# Substitutions in a nanobody designed against a glyoxalase-like domain protein

The target is a glyoxalase-like domain protein from Alphaproteobacteria, possibly shown here as a single domain: MFDHVEFTVSDISAAYAFYAPIFTAIGAEVAFFDVGAGELGIEMGGVTAFLITEGKATKPHLHICFKATGKKVVETAYQGAITGGGRCNGGPGYRDHYEPGYYAAYVFDPDGHNIEILFREPQC

The starting binder was a nanobody (VHH): QVQLVESGGGLVRTGGSLRLSCAASGSGATINLAKWYRQAPGLQREWIATIFQSGRTKYASSVEGRFTGSRENEETVYLYLNNLEPEDTAVYYCEVKLRGSIGYYWGQGTQVTVSS

This is the structural model for those sequences.
Amino acid sequence: MFDHVEFTVSDISAAYAFYAPIFTAIGAEVAFFDVGAGELGIEMGGVTAFLITEGKATKPHLHICFKATGKKVVETAYQGAITGGGRCNGGPGYRDHYEPGYYAAYVFDPDGHNIEILFREPQC
Amino acid sequence: QVQLVESGGGLVRTGGSLRLSCAASGSGATINLAKWYRQAPGLQREWIATIFQSGRTKYASSVEGRFTGSRENEETVYLYLNNLEPEDTAVYYCEVKLRGSIGYYWGQGTQVTVSS
Repeated sequence: MFDHVEFTVSDISAAYAFYAPIFTAIGAEVAFFDVGAGELGIEMGGVTAFLITEGKATKPHLHICFKATGKKVVETAYQGAITGGGRCNGGPGYRDHYEPGYYAAYVFDPDGHNIEILFREPQC
Repeated sequence: QVQLVESGGGLVRTGGSLRLSCAASGSGATINLAKWYRQAPGLQREWIATIFQSGRTKYASSVEGRFTGSRENEETVYLYLNNLEPEDTAVYYCEVKLRGSIGYYWGQGTQVTVSS
């Protein structure tokens, strides 16, 4: 579907502290992090899937949902984001009023982007 | 102005080895991310390796264990092709993300021909 997504943050070092643990938890990898150039690139599936640049933060704020492979991945990503300077917008837990087995966490990045990490439990 | 030059291709026998080079030229050129692709005649371009800024590497299953990517310095990366087979015959390309640039750069490619 998407080849890549690009957005702007106000402080690339703060963004790195917030996003890197999320991407590590979901199986992505930091392709490059360059403070001098104000760039952070994330590799996923053989492409640079996210490019984050320093400047005026993207407005209005974004909502981005990352897929996780299990509940522990959601929890690990959430804790890493909080430790990395994020602000809680809903801890890891079921959201059964959306649909059964919807296990998600929500966290604001340093610029107010609403980041969701989601595991959809398989149904039988 | 930045230019990207692949080199090191050539004719080699089955079981042989080659070292491909991908060099960025231009004042202050720094490779943040490099990827190697290949394209055999009549086929689609195939991703074969990624060399991250950290020096970590990832490979397509078709070449894993035989090809090794490495970073020489900020301007140059290599792809070592070992235990070459006729099926490895292709034009080899590098694609790079340079520091401070929005886009990606492609070279013109270097021909690798593996004979029986």

Residues are numbered sequentially along each chain, not by an antibody scheme. The site on the target included strand residues (His4, Glu6, Glu29 to Phe32, Asp34, Glu39, Glu43, Thr48, Ala49 and Leu51), helical Gly36 and Ala37, and loop residues Asp3 and Gly45 to Val47.

All structures, and all judgments of whether binding rose or fell, came from computation rather than experiment. Every substitution was made in the binder, on the best design so far, called the current lead. The starting design had no reliable position on the target.

## Trial 1: Lys58Ile and Leu98Tyr

Lys58Ile in CDR2 with Leu98Tyr in CDR3 ranked worse than the start. The pair removed a positive charge and added an aromatic ring, but neither design docked convincingly, so contacts could not explain the difference.

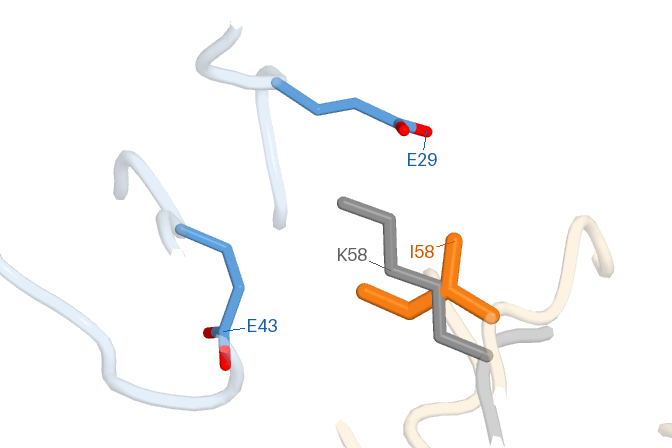
Lys58Ile near target Glu29 and Glu43, with the old side chain gray, the new one orange and target residues blue. These views use one predicted model apiece and draw its polar contacts as dashes; the text counts only contacts that most of the models share.

## Trial 2: Lys58Arg and Lys97Arg

Combining Lys58Arg with Lys97Arg in CDR3 gave a predicted loss. Both charges were preserved on larger, flatter guanidinium groups. The placement stayed uncertain, leaving the cause unknown.

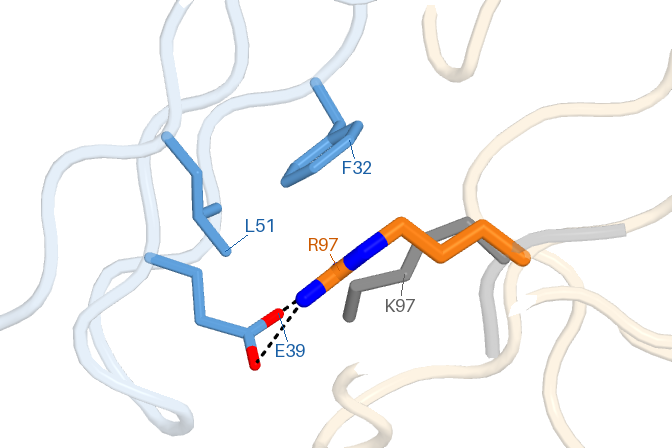
Lys97Arg with target Phe32, Glu39 and Leu51.

## Trial 3: Phe52Asn and Gly100Tyr

Phe52Asn and Gly100Tyr were together predicted to impair binding. One made a CDR2 position small and polar, and the other put a ring on a flexible CDR3 position. There were again no dependable contacts to interpret, and the starting design remained the current lead.

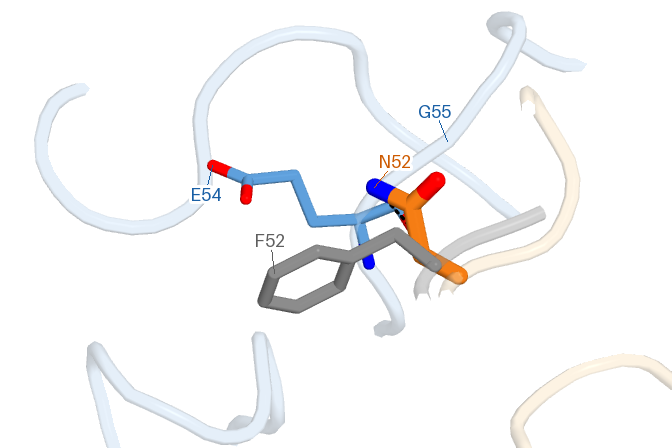
Phe52Asn near target Glu54 and Gly55, with the old binder laid onto the new pose.

## Trial 4: Thr50Val and Glu95Lys

Thr50Val in CDR2 with Glu95Lys in CDR3 brought a predicted gain, and both were carried forward. The binder now adopted a defined pose, although Val50 only grazed target Glu43 and Lys95 had no consistent partner. Reversing a negative charge may have eased the approach to this acidic surface, but the two substitutions were not tested separately.

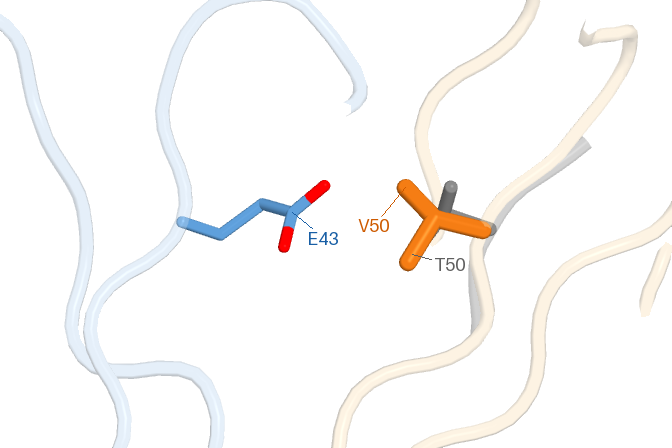
Thr50Val beside target Glu43.

## Trial 5: Leu33Trp, Phe52Tyr, Arg56Lys and Gly100Ala

Leu33Trp, Phe52Tyr, Arg56Lys and Gly100Ala ranked far worse than the current lead. In the lead, Leu33 of CDR1 rested on target Ala31 and Phe32, while Phe52 lay against target Glu29, Ala31 and Glu43. Arg56 formed a salt bridge with target Glu29, and the Gly100 backbone hydrogen-bonded to target Glu39. The variant had no trustworthy pose. Three side chains had grown, so crowding was plausible, but none could be singled out.

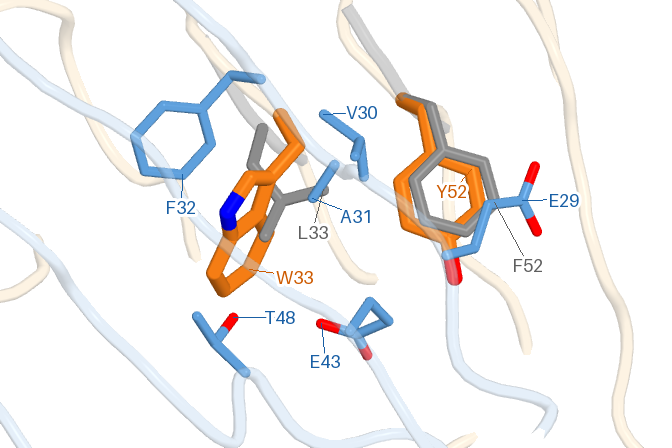
Phe52Tyr and Leu33Trp with target Glu29 to Phe32, Glu43 and Thr48, the variant laid onto the earlier pose.

## Trial 6: Phe52Leu and Arg56Lys

A large predicted loss followed Phe52Leu with Arg56Lys. Leucine kept hydrophobic character and lysine kept the charge, yet the binder no longer settled on the site. The broad ring over target Glu29, Ala31 and Glu43, or arginine's bridge to Glu29, may have been needed in this design.

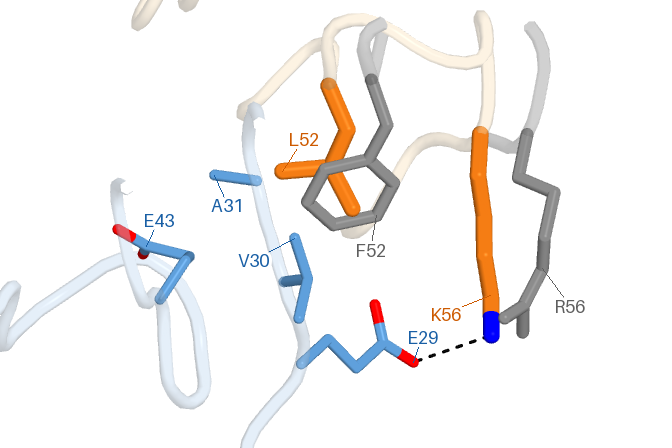
Phe52Leu and Arg56Lys with target Glu29, Val30, Ala31 and Glu43.

## Trial 7: Asn32Gln

Asn32Gln alone ranked far worse. The binder's Asn32, in CDR1, had leaned on target Phe32 and hydrogen-bonded to target Glu39. Glutamine carries the same amide one methylene farther out, and in this background that small extension left the pose unresolved.

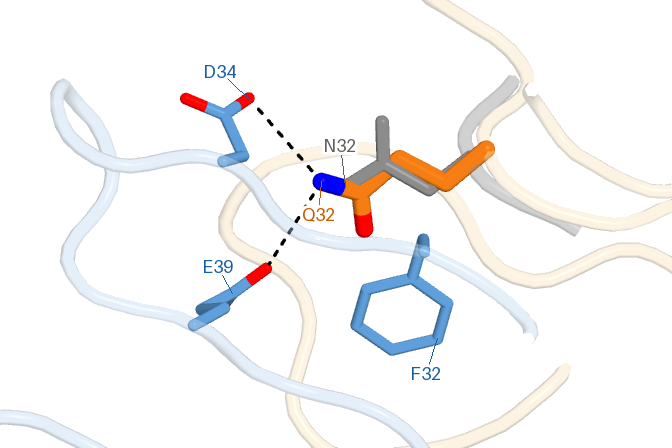
Asn32Gln with target Phe32, Asp34 and Glu39.

## Trial 8: Arg99Thr

Arg99Thr was predicted to impair binding severely. Arg99 in CDR3 had stretched along target Asp34 and Ala37, forming a salt bridge with the aspartate. Threonine has neither the reach nor the charge for that role, which probably explains why no clear pose remained.

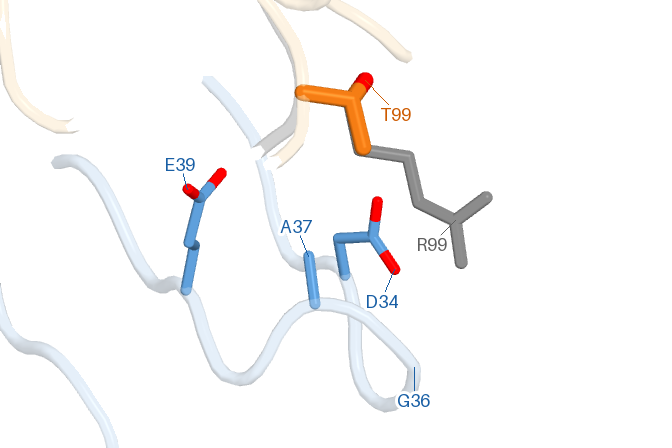
Arg99Thr with target Asp34, Gly36, Ala37 and Glu39.

## Trial 9: Leu33Thr and Lys58Arg

Leu33Thr with Lys58Arg produced a large predicted loss, and the docking became unreliable. Threonine offered less nonpolar surface for target Ala31 and Phe32, while arginine changed the shape of the group paired with target Glu29. Either could have mattered.

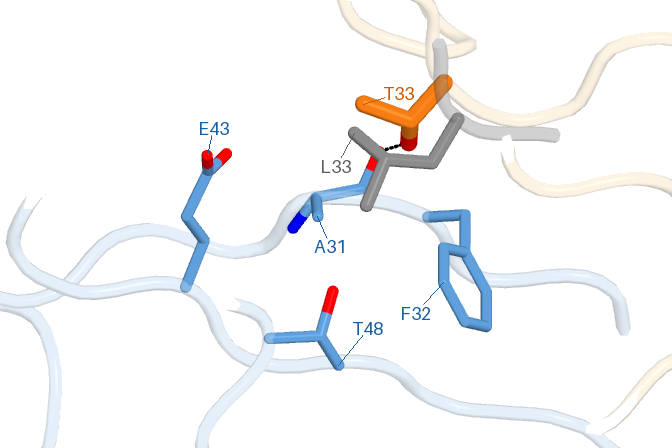
Leu33Thr with target Ala31, Phe32, Glu43 and Thr48.

## Trial 10: Phe52Leu

On its own, Phe52Leu ranked far worse. The ring's contacts with target Glu29, Ala31 and Glu43 gave way to an uncertain placement. This substitution was therefore enough to account for trial 6, which said little about Arg56Lys.

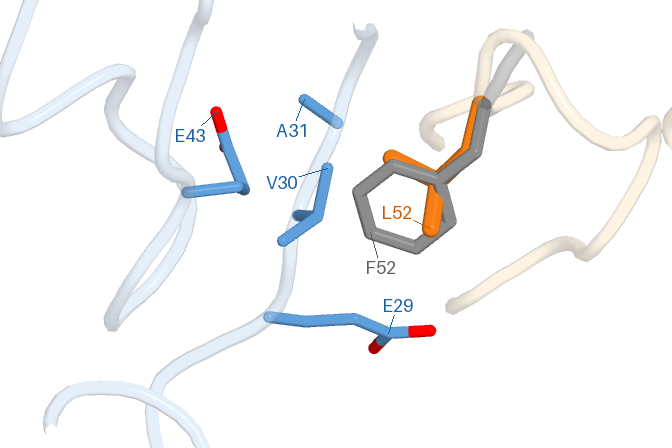
Phe52Leu with target Glu29, Val30, Ala31 and Glu43, the variant laid onto the earlier pose.

## Trial 11: Arg56His and Ser101Asp

Arg56His and Ser101Asp together gave a large predicted loss. Histidine, shorter and mostly neutral, replaced the salt-bridge partner of target Glu29. Ser101 had brushed target Glu39, so aspartate there risked repulsion. Both changes plausibly worsened the charge match, and no firm pose emerged.

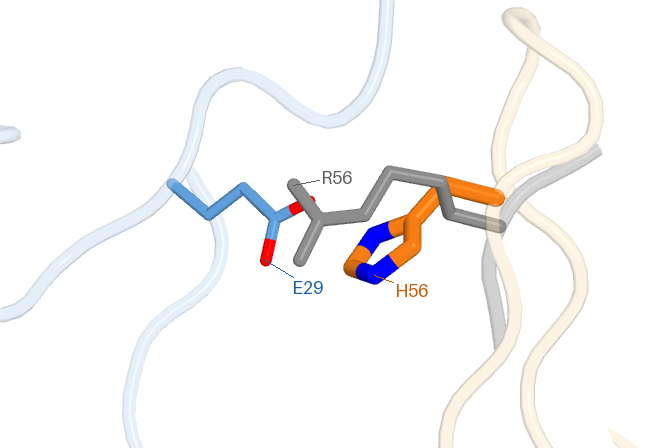
Arg56His beside target Glu29.

## Trial 12: Phe52Ile and Tyr104Phe

Phe52Ile with Tyr104Phe was predicted to improve binding, and became the current lead. Ile52 kept contact with target Glu29 and Ala31 but left Glu43. In CDR3, Tyr104 had touched and hydrogen-bonded to target Thr48, whereas Phe104, lacking the hydroxyl, settled against target His4, Ala49 and Leu51.

The interface shifted elsewhere too. Binder Lys35 traded its salt bridge with target Glu43 for a hydrogen bond to the target's Val47 backbone. Framework Trp47 gained packing against that valine and a hydrogen bond to the target's Gly46 backbone. Binder Gln53 lost a hydrogen bond to the target's Phe33 backbone, and Arg99 lost packing against target Asp34. The ring at 104 may have found a better nonpolar seat, though neither substitution was isolated.

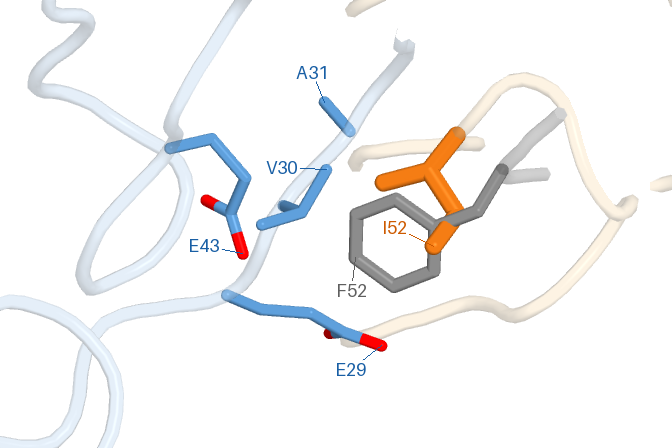
Phe52Ile with target Glu29, Val30, Ala31 and Glu43.

## Trial 13: Asn32Gln

Asn32Gln ranked better and was retained. Like asparagine, Gln32 lay against target Phe32 and hydrogen-bonded to target Glu39, while binder Lys58 lost its salt bridge to target Glu29. These contacts did not explain the gain. The contrast with trial 7 showed that a substitution's predicted effect could reverse once other positions had changed.

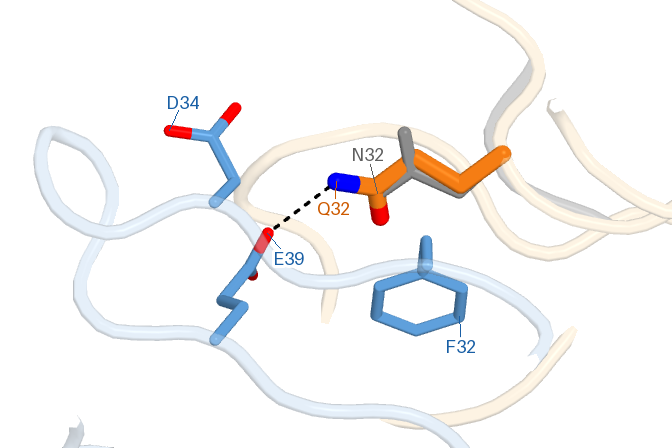
Asn32Gln with target Phe32, Asp34 and Glu39.

## Trial 14: Lys58Phe and Lys97Glu

Lys58Phe with Lys97Glu ranked far worse. In the current lead, Lys58 paired with target Glu43, and Lys97 crossed target Phe32 and Leu51 to pair with Glu39. The variant removed both positive charges and put a negative one where Glu39 had found its partner. Lost attraction and added repulsion were likely reasons that it failed to dock convincingly.

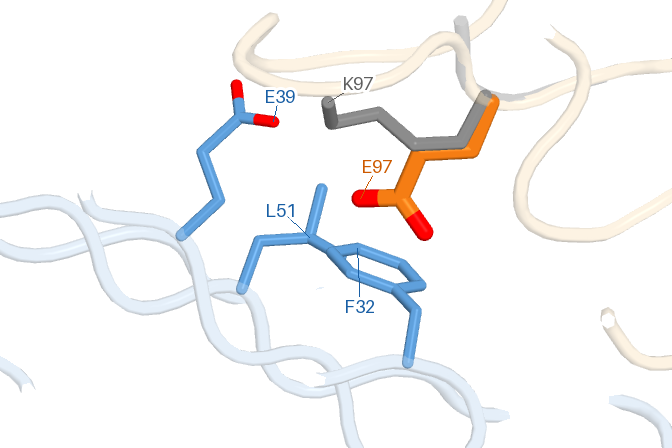
Lys97Glu with target Phe32, Glu39 and Leu51, the variant laid onto the earlier pose.

## Trial 15: Lys35Phe, Gln53Phe, Gly103Ile and Phe104Leu

Lys35Phe, Gln53Phe, Gly103Ile and Phe104Leu caused a large predicted loss. Lys35 had hydrogen-bonded to the target backbone at Gly46 and Val47. Gln53 had made a backbone-to-backbone bond with target Ala31 and touched Phe32. The Gly103 backbone had bonded to target Glu6, and Phe104 had covered target His4 and Ala49.

The variant took a different pose. Phe35 met target Phe32, Ala37 and Glu39, Phe53 met target His4, Leu104 met target Phe32, and Ile103 had no stable partner. The new hydrophobic contacts apparently did not make up for the lost hydrogen bonds.

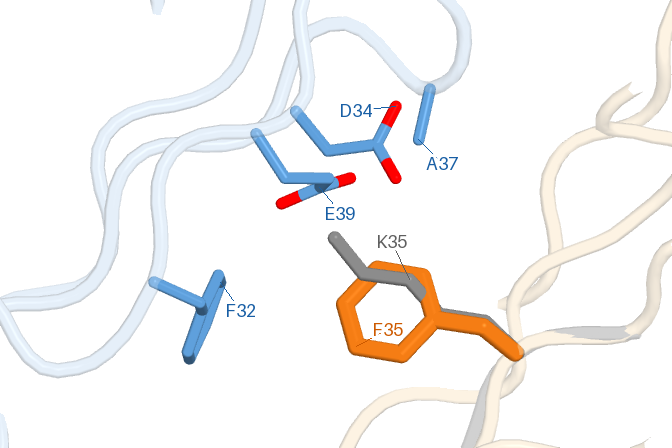
Lys35Phe with target Phe32, Asp34, Ala37 and Glu39, the old binder laid onto the new pose.

## Trial 16: Arg56Lys and Ile102Arg

A predicted gain came from Arg56Lys with Ile102Arg, and both joined the current lead. Lys56 preserved the packing and salt bridge with target Glu29. Ile102 had only skimmed target Glu6, whereas Arg102 lay against it, bringing a complementary charge. That may have helped, although the pair was not separated. Binder Val50 also lost its contact with target Glu43.

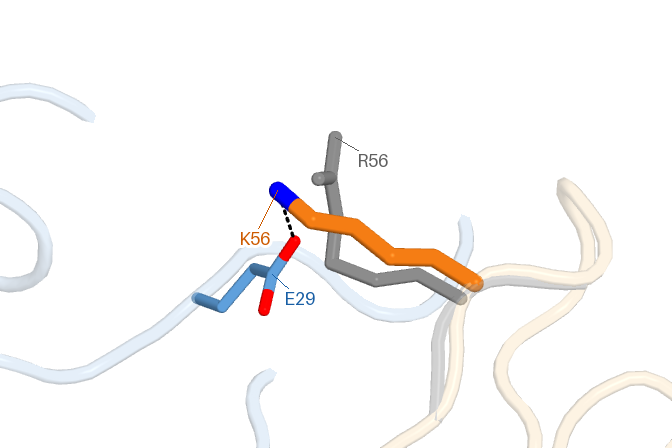
Arg56Lys beside target Glu29.

## Trial 17: Val50Asn, Ile52Leu, Gln53Lys and Leu98Ile

Val50Asn, Ile52Leu, Gln53Lys and Leu98Ile ranked better as a set and were carried forward. Asn50 kept valine's contact with target Gly46 and added hydrogen bonds to that residue's backbone and to target Glu43. Leu52 touched target Ala31 but no longer Glu29. Lys53 preserved the backbone bond to target Ala31 and the packing on Phe32. Ile98 lightly touched target Glu39, where leucine had lacked a steady contact.

Binder Gln32 also gained a hydrogen bond to target Asp34, while Trp47 lost its bond to target Gly46. The added hydrogen bonds offered a plausible explanation, but credit belonged to the set. Leucine at 52, so costly in trial 10, was accommodated in this background.

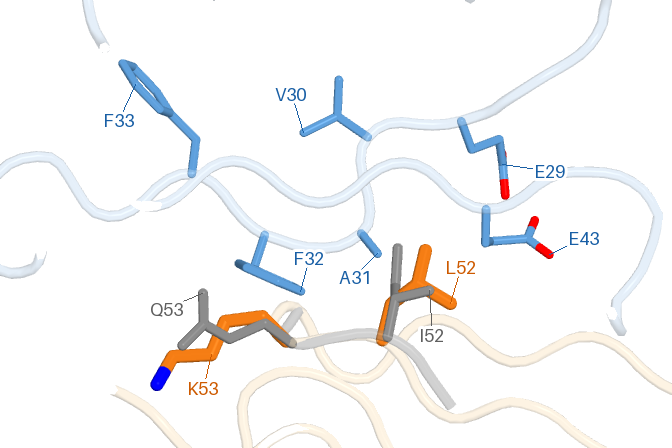
Ile52Leu and Gln53Lys with target Glu29 to Phe33 and Glu43.

## Trial 18: Asn50Gln and Lys97Tyr

Asn50Gln with Lys97Tyr was predicted to impair binding greatly. Gln50 still bonded to target Glu43 and now packed against it, but lost both contacts with Gly46. Tyr97 kept the packing on target Phe32 and Leu51 without the salt bridge to Glu39. Binder Gly103 lost its bond to target Glu6. New hydrogen bonds from Trp47 to the target's Gly46 backbone and from Arg102 to target Thr53 apparently did not compensate. As in trial 14, losing the positive charge at 97 was a plausible but unisolated cause.

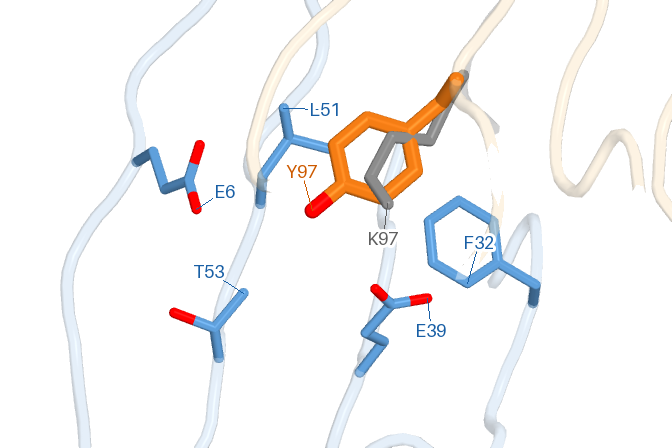
Lys97Tyr with target Glu6, Phe32, Glu39, Leu51 and Thr53.

## The final design

The best design came from trial 17: QVQLVESGGGLVRTGGSLRLSCAASGSGATIQLAKWYRQAPGLQREWIANILKSGKTKYASSVEGRFTGSRENEETVYLYLNNLEPEDTAVYYCKVKIRGSRGFYWGQGTQVTVSS

It ranked far better than the start and had a confidently predicted interface. It carried Asn32Gln, Thr50Asn, Phe52Leu, Gln53Lys, Arg56Lys, Glu95Lys, Leu98Ile, Ile102Arg and Tyr104Phe.

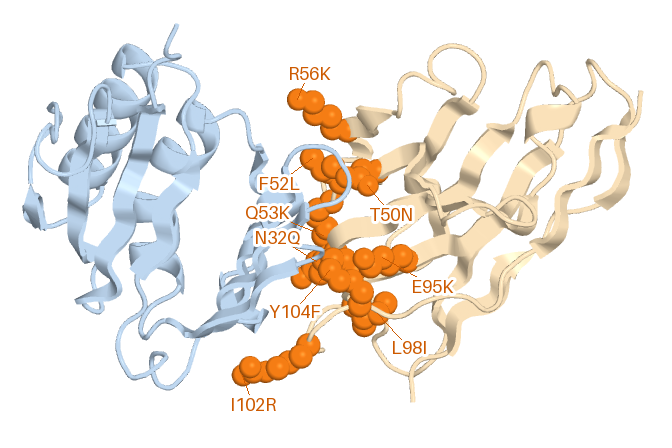
The whole final complex, with the target pale blue, the binder pale orange and side chains that differ from the start as orange spheres.

## What this target wants from a binder

The predictions favored long, positively charged side chains facing the target's acids. In the final model, binder Lys56 paired with target Glu29, Lys58 with Glu43, Lys95 with Asp3, Lys97 with Glu39, Arg99 with Asp34 and Arg102 with Glu6. Only Arg99 was tested by a single substitution.

They also favored well-fitted nonpolar contacts: binder Leu33 on target Ala31 and Phe32, an aliphatic residue at 52 on Ala31, Trp47 on Gly46 and Val47, and Phe104 on His4, Ala49 and Leu51.

Hydrogen bonds completed the modelled interface. Binder Gln32 reached target Asp34 and Glu39, Asn50 linked Glu43 and the Gly46 backbone, and Lys35 held the backbone of Gly46 and Val47. The binder's own backbone at 53, 100 and 103 bonded to target Ala31, Glu39 and Glu6, respectively.

The predictions argued against removing the paired positive charges, adding acids near target Glu39, or exchanging hydrogen-bonding residues for hydrophobic bulk. Variants that changed Leu33 or enlarged Gly100 or Gly103 also ranked worse, though always with other substitutions present. At binder positions 32 and 52, the favored residue depended on the rest of the design, so even conservative changes there need reassessing as the interface develops.